# Mutating a minibinder against PatD

The target is the heterocyst frequency control protein PatD, from Cyanobacteriota.

Target sequence: MLPPIHLQRYQKLLTLLEQLQQSATAPNFEGTDLKKDFQKVQQFFQNQVMTLTSEELDPEVAARWQSLQTEIHRSLRLLQTDVMFLQASRQATTSQQRQARLCDRVEQLIGYVKALLEQT

Starting binder sequence: SEEESDEDLTEEEKKERNERLWKKMVKVQKKNKKETIAQLKKVIKRYDKNGHSKEDFRSIISLLDELVEIEIALVEFRELLNQ

Predicted starting complex, target first:
């Protein structure tokens, strides 16, 4: 079972990811709103989630946490690239393809964070 | 001093803005490559110490897939800078 501090920070991260998901799927999609919401996720992850440690965790809990945290960190790097490509894209078809992939990555990130919150 | 939009920019200003974006993207991807390699080294050590778990092996594959994506993006942005 994750300690309260871990659970609190992943719950906040989930809230920020859900806000990002709404920006990414909005019918009147706008790259500026997406960038702002992603920056909130990225800054919170870097300042509050990456400082978490496995020191007080049981070995089995620590192994699962380290695995999911690795996937979350990787997914955030890939998401950063998608956000930057959308800012640079000038073609509507390319933007739509990147927006769809970005939405899939956000949904995957939400899944990883929910897995951590569900049972430790 | 002011936020820029395409409507207010000359063609030369649009070119310069795009080059700044592409250069920033290359810099970000080089940083991501370093982080991914560092994570890969840690996961390989964990895989070795933890008896070759399926989870650690899948993470290794995922990190390698990410490295492929990073290299593809680097080629793409460098080509855009050469236009």
């Amino acid at each position: 079972m994750l300690p309260p501090i871990h659970l609190q920070r992943y719950q906040k991260l989930l809230t920020l990811l859900e806000q990002l998901q709404q920006s990414a799927t909005a019918p009147n999609f706008e790259g500026t709103d997406l960038k702002k919401d992603f920056q909130k996720v990225q800054q919170f992850f870097q300042n509050q989630v990456m400082t978490l440690t496995s020191e007080e965790l049981d070995p089995e809990v620590a192994a699962r946490w380290q695995s999911l945290q690795t996937e979350i960190h990787r997914s955030l790097r890939l998401l950063q690239t998608d956000v930057m490509f959308l800012q640079a894209s000038r073609q509507a078809t390319t933007s739509q393809q990147r927006q769809a992939r970005l939405c899939d990555r956000v949904e995957q990130l939400i899944g990883y964070v929910k897995a951590l919150l569900e049972q430790t | 001093s002011e936020e820029e939009s395409d409507e207010d920019l000359t063609e030369e200003e649009k070119k310069e803005r795009n080059e700044r974006l592409w250069k920033k993207m290359v810099k970000v991807q080089k940083k991501n490559k370093k982080e991914t390699i560092a994570q890969l080294k840690k996961v390989i050590k964990r895989y070795d110490k933890n008896g070759h778990s399926k989870e650690d092996f899948r993470s290794i594959i995922s990190l390698l897939d990410e490295l492929v994506e990073i290299e593809i993006a680097l080629v793409e942005f460098r080509e855009l800078l050469n236009q």

Nothing here has been measured: the structures and outcomes are all computed predictions.

## S62Q

S62Q in the binder is expected to leave affinity for PatD about the same. Ser62, on the binder's second helix, rests against target Arg74, and glutamine does likewise, so the longer polar side chain gains no new partner. The starting design remains the template, the best design so far on which each mutant is built.

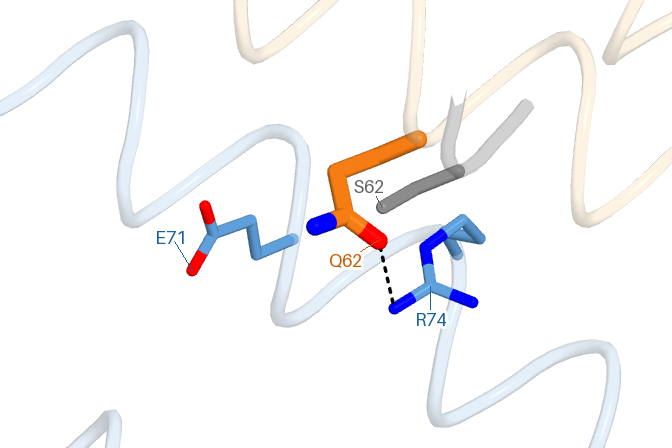
S62Q near target Glu71 and Arg74, with the old side chain in gray, the new one in orange and target residues in blue. Each close-up shows one of several predicted models, with close polar atoms joined by dashes; some don't hold up in repeat predictions, and the text doesn't count them.

## E66I

Consider E66I, which is predicted to hurt binding badly. Glu66, on the binder's second helix, lies against target Arg74, Arg77 and Leu78 and forms a salt bridge with Arg77. The mutant cannot be placed reliably on PatD, so its contacts are unknown. A likely explanation is that isoleucine leaves these arginines without a neighboring negative charge. The template keeps Glu66.

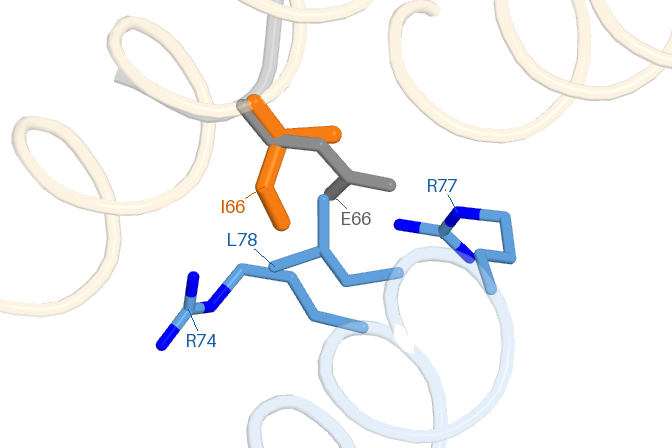
E66I laid onto the template's pose, beside target Arg74, Arg77 and Leu78.

## S59L

With S59L, the modelled interaction is reinforced. Ser59, on the binder's second helix, only grazes target Ser67 and Glu71, whereas leucine settles against Thr70 and Glu71. Even polar residues have carbon atoms to pack against, and leucine probably covers them better than serine can.

Elsewhere, binder Glu35 gains a hydrogen bond to target His73, while binder Glu76 loses its salt bridge to target Arg98. This mutant becomes the template.

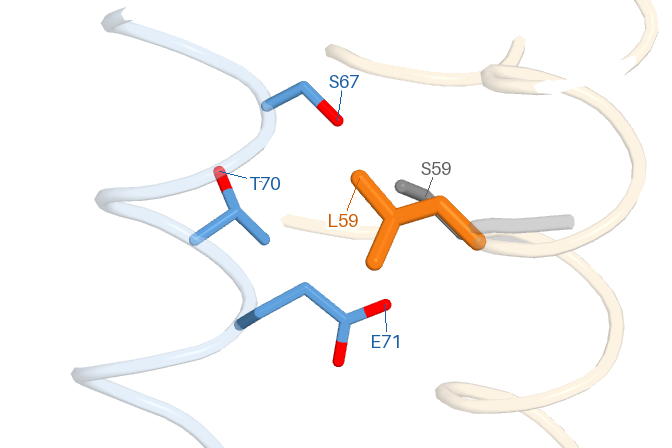
S59L with target Ser67, Thr70 and Glu71.

## E69L

The calculations indicate that E69L is roughly neutral toward complex formation. Glu69, on the binder's second helix, makes only marginal contact with target Leu78, and leucine packs more fully against it. Pairing nonpolar side chains is often useful, but here it brings no clear benefit, and the mutation is set aside.

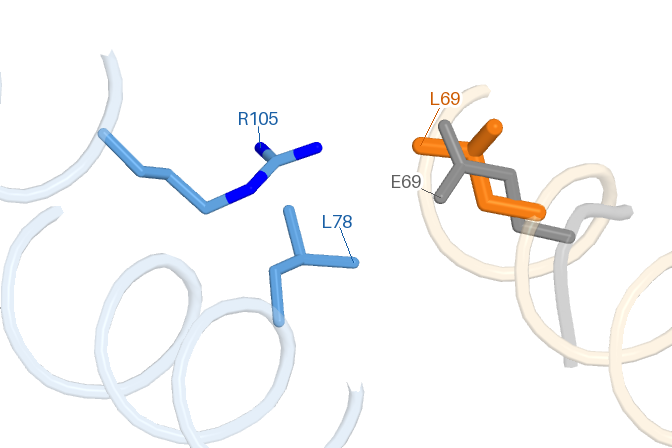
E69L with target Leu78 and Arg105.

## E69R

E69R in the binder is expected to lower affinity sharply. Like leucine, arginine reaches target Leu78, but it also brings a positive charge close to target Arg105. Since leucine removes the acid without penalty, repulsion is a likelier cause than the loss of glutamate. Glu69 stays in the template.

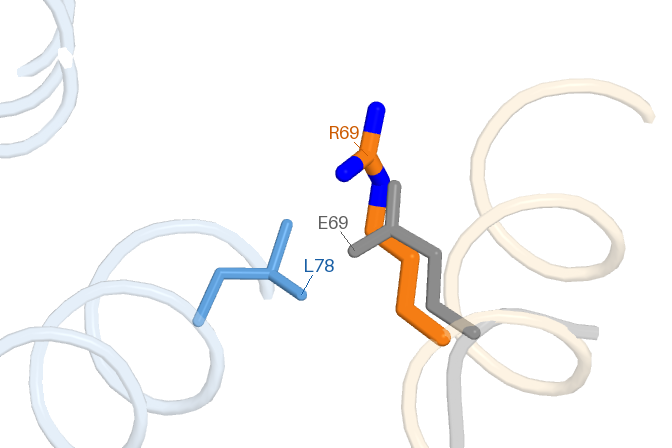
E69R beside target Leu78.

## E66D

Consider E66D, which is predicted to help binding. Aspartate keeps the negative charge on a side chain one carbon shorter. It still touches target Arg74 and Leu78, but its salt bridge moves from Arg77 to Arg74.

Binder Asp6 now packs against target Arg90, and binder Arg46 meets target Gln66 and hydrogen bonds to Thr70, although binder Gln29 loses its hydrogen bond to target Thr81. The shorter acid may let the helices sit more comfortably on PatD. E66D joins S59L in the template.

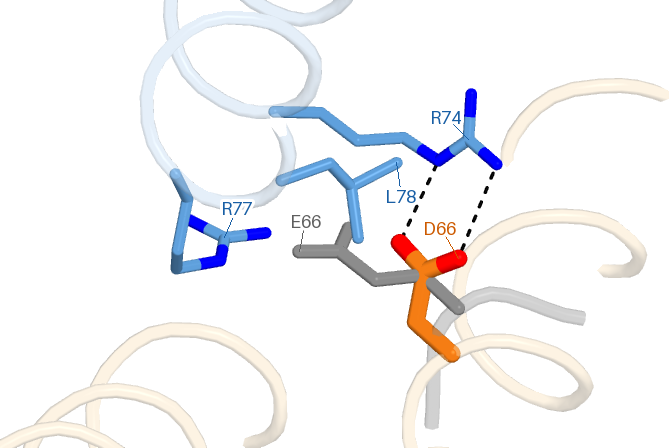
E66D with target Arg74, Arg77 and Leu78.

## L21F

With L21F, the predicted strength of the interaction is essentially undisturbed. Leu21, on the binder's first helix, contacts target Ala88, and phenylalanine extends this to Met84 and Phe85. Binder Trp22 also reaches target Phe85, while binder Asp6 stops packing against target Arg90. The contacts do not make clear why the broader coverage brings no gain. The template keeps Leu21.

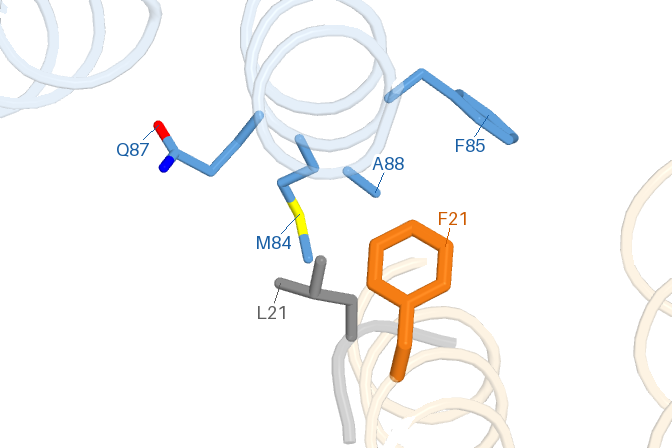
L21F with target Met84, Phe85, Gln87 and Ala88.

## M25F

The calculations indicate that M25F strongly favors complex formation. Met25, on the binder's first helix, lies on target Met84 and Phe85, and phenylalanine covers Thr81 as well. A broad, rigid ring plausibly fits this largely nonpolar patch better than flexible methionine.

Binder Gln29 regains its hydrogen bond to target Thr81, and binder Glu76 and Phe77 pack against target Phe85 and Ala88, respectively. In exchange, hydrogen bonds from binder Arg46 to target Thr70 and from binder Asp56 to target Ser67 disappear, as does binder Ser62's contact with target Arg74. M25F is carried into the template.

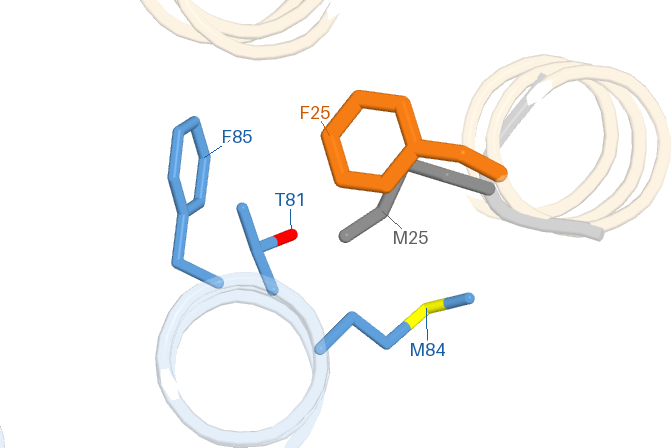
M25F with target Thr81, Met84 and Phe85.

## F25Q

F25Q in the binder is expected to lower affinity greatly. The ring that covers target Thr81, Met84 and Phe85 gives way to a polar amide, and no dependable arrangement of the complex emerges. Glutamine is similar in size to methionine, which does pack here, so polarity is probably part of the problem. The template retains Phe25.

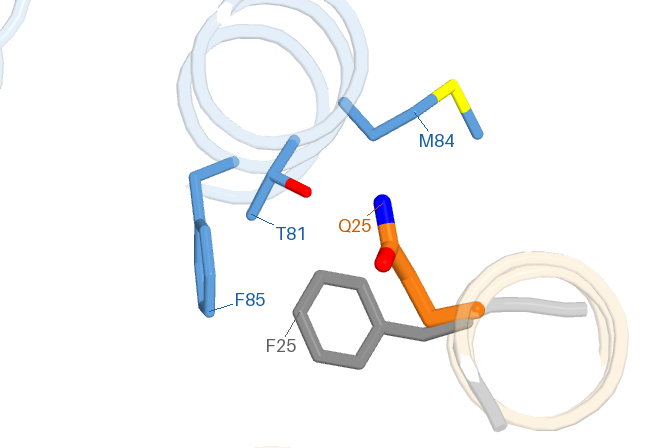
F25Q with target Thr81, Met84 and Phe85.

## D66R

Take D66R, which is predicted to hurt binding severely. Arginine lies against target Arg74 and Leu78 and hydrogen bonds to Thr81, but the salt bridge to Arg74 is gone. Binder Gln39 gains contact with target Thr70, and binder Leu63 leaves target Arg74. Together with E66I, this suggests that the position needs a negative charge, for which packing and a hydrogen bond are poor substitutes. Asp66 stays.

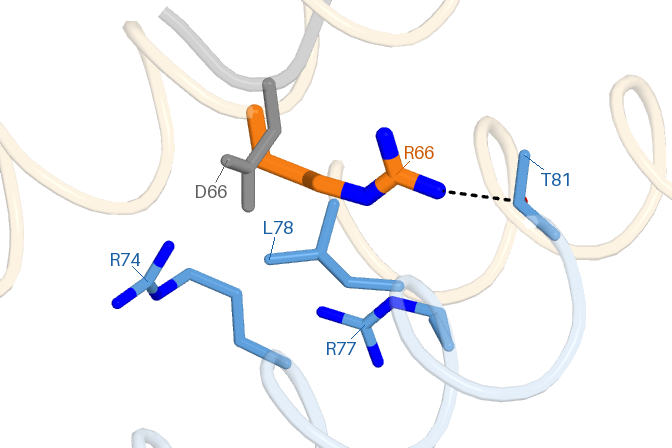
D66R with target Arg74, Arg77, Leu78 and Thr81.

## E4N

After E4N, the modelled interaction is much as before. Position 4 lies in the binder's N-terminal loop, where neither glutamate nor asparagine keeps a lasting contact with PatD. The charge presumably matters little here, and the template is unchanged.

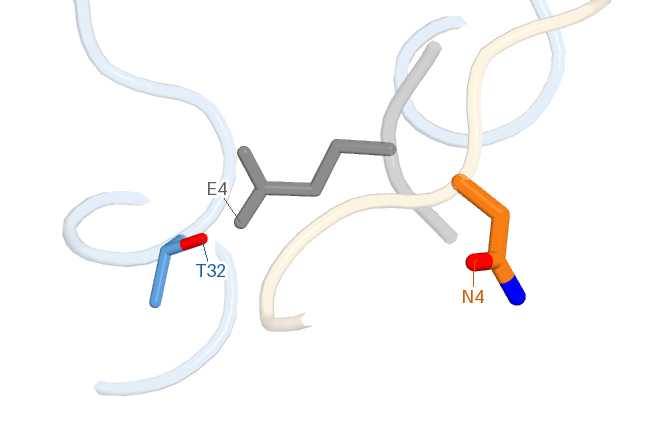
E4N with target Thr32.

## Q83W

By calculation, Q83W is about neutral toward complex formation. Gln83, at the binder's C-terminus, just brushes target Gln91, and tryptophan finds no consistent partner. A large aromatic group is unlikely to help without a surface to lie on. The mutation is not kept.

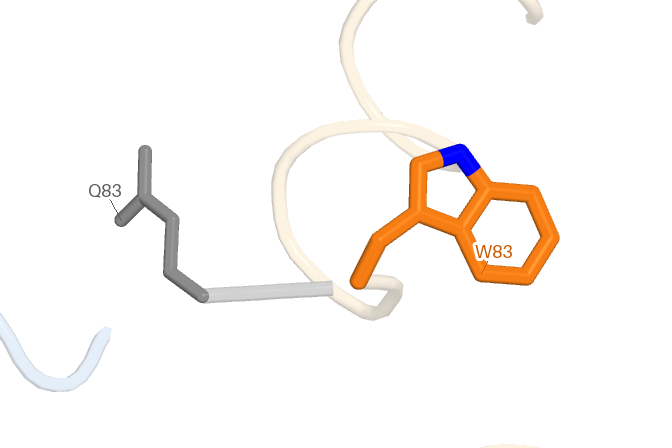
Q83W with the old binder laid onto the new pose and no target residue near enough to draw.

## E35T

E35T in the binder is expected to leave affinity largely intact. Glu35, on the binder's first helix, hydrogen bonds to target His73 and forms a salt bridge with Arg77, whereas threonine only rests against Arg77. Binder Gln39 also stops packing against target His73, while binder Ser62 and Phe77 gain contact with target Arg74 and Met84, respectively. These gains may offset the losses, or the glutamate's bonds may be worth little in competition with water. The template keeps Glu35.

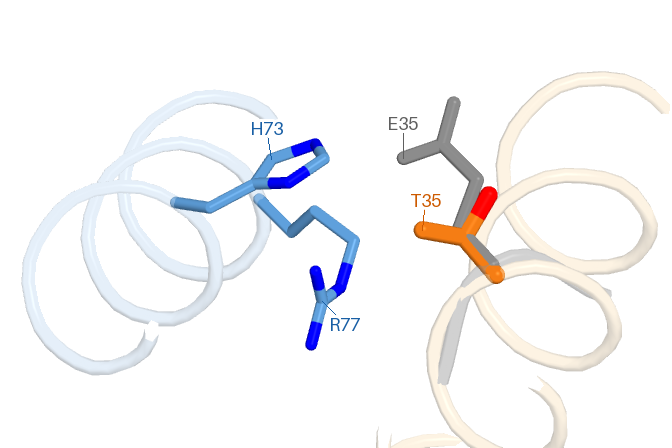
E35T with target His73 and Arg77.

## D6E

Now for D6E, which makes no appreciable difference to predicted binding. In the binder's N-terminal loop, either acid forms a salt bridge with target Arg90. That arginine is also in a loop, so flexibility may absorb the extra length. Asp6 stays in the template.

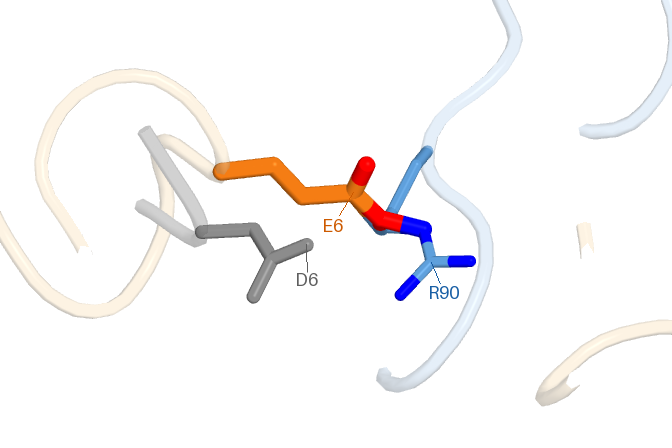
D6E with target Arg90.

## S1T

With S1T, the computed interaction is practically undisturbed. Neither serine nor threonine at the binder's first position stays in touch with PatD, so the added methyl group appears to have nothing to act on. The template keeps Ser1.

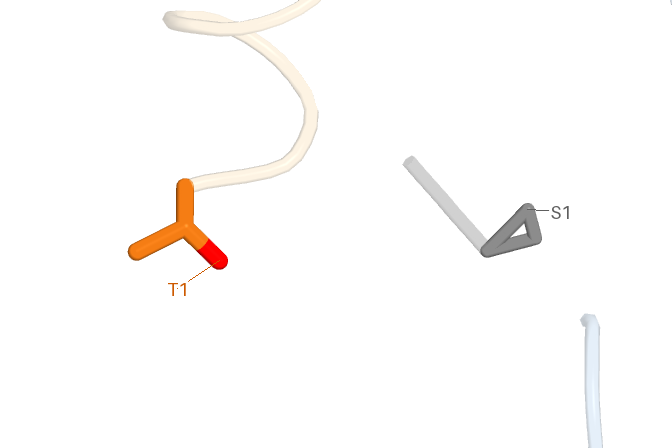
S1T with the old binder laid onto the new pose and no target residue near enough to draw.

## E69A

The calculations indicate that E69A is close to neutral toward complex formation. In this template, binder Glu69 only skims target Arg101. Alanine makes no persistent contact, and binder Leu80 loses its packing against target Phe85. As with E69L, the acid seems dispensable, but removing it offers no advantage and the mutation is not kept.

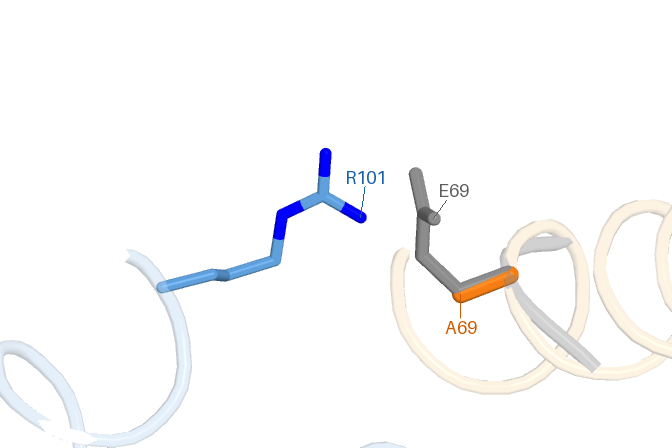
E69A with target Arg101.

## What PatD wants from a binder

The best design is M25F+S59L+E66D, which is predicted to bind far better than the starting design, with a confidently modelled interface.

Final binder sequence: SEEESDEDLTEEEKKERNERLWKKFVKVQKKNKKETIAQLKKVIKRYDKNGHSKEDFRLIISLLDDLVEIEIALVEFRELLNQ

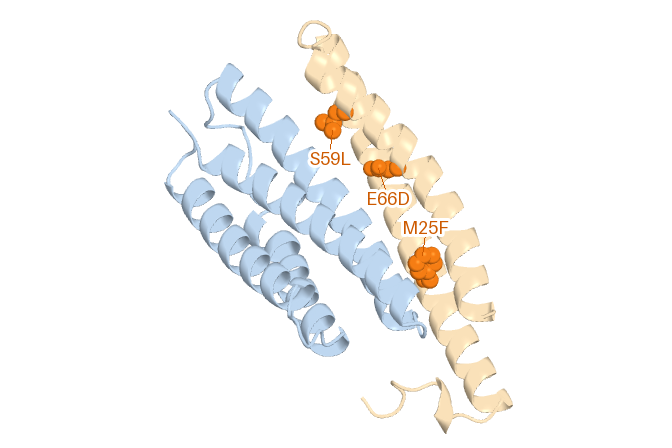
The final complex, with PatD in pale blue, the binder in pale orange and the side chains of M25F+S59L+E66D as orange spheres.

The predictions favor phenylalanine at binder position 25, covering target Thr81, Met84 and Phe85, with binder Val28, Ala73, Phe77 and Leu80 packing around the same patch. At binder position 66 they favor an acid, preferably aspartate paired with target Arg74. At binder position 59 they prefer leucine to serine against target Thr70 and Glu71. Binder Gln29, Thr36 and Gln39 supply hydrogen bonds in the model, though no mutant tests them directly.

The predictions argue against glutamine at binder position 25, isoleucine or arginine at 66, and arginine at 69, near target Arg105. The mutations tried at the binder's ends offer little, as do the extra contacts from phenylalanine at 21 or leucine at 69. What the model favors is nonpolar packing in the places that suit it and a well-placed negative charge beside PatD's arginines.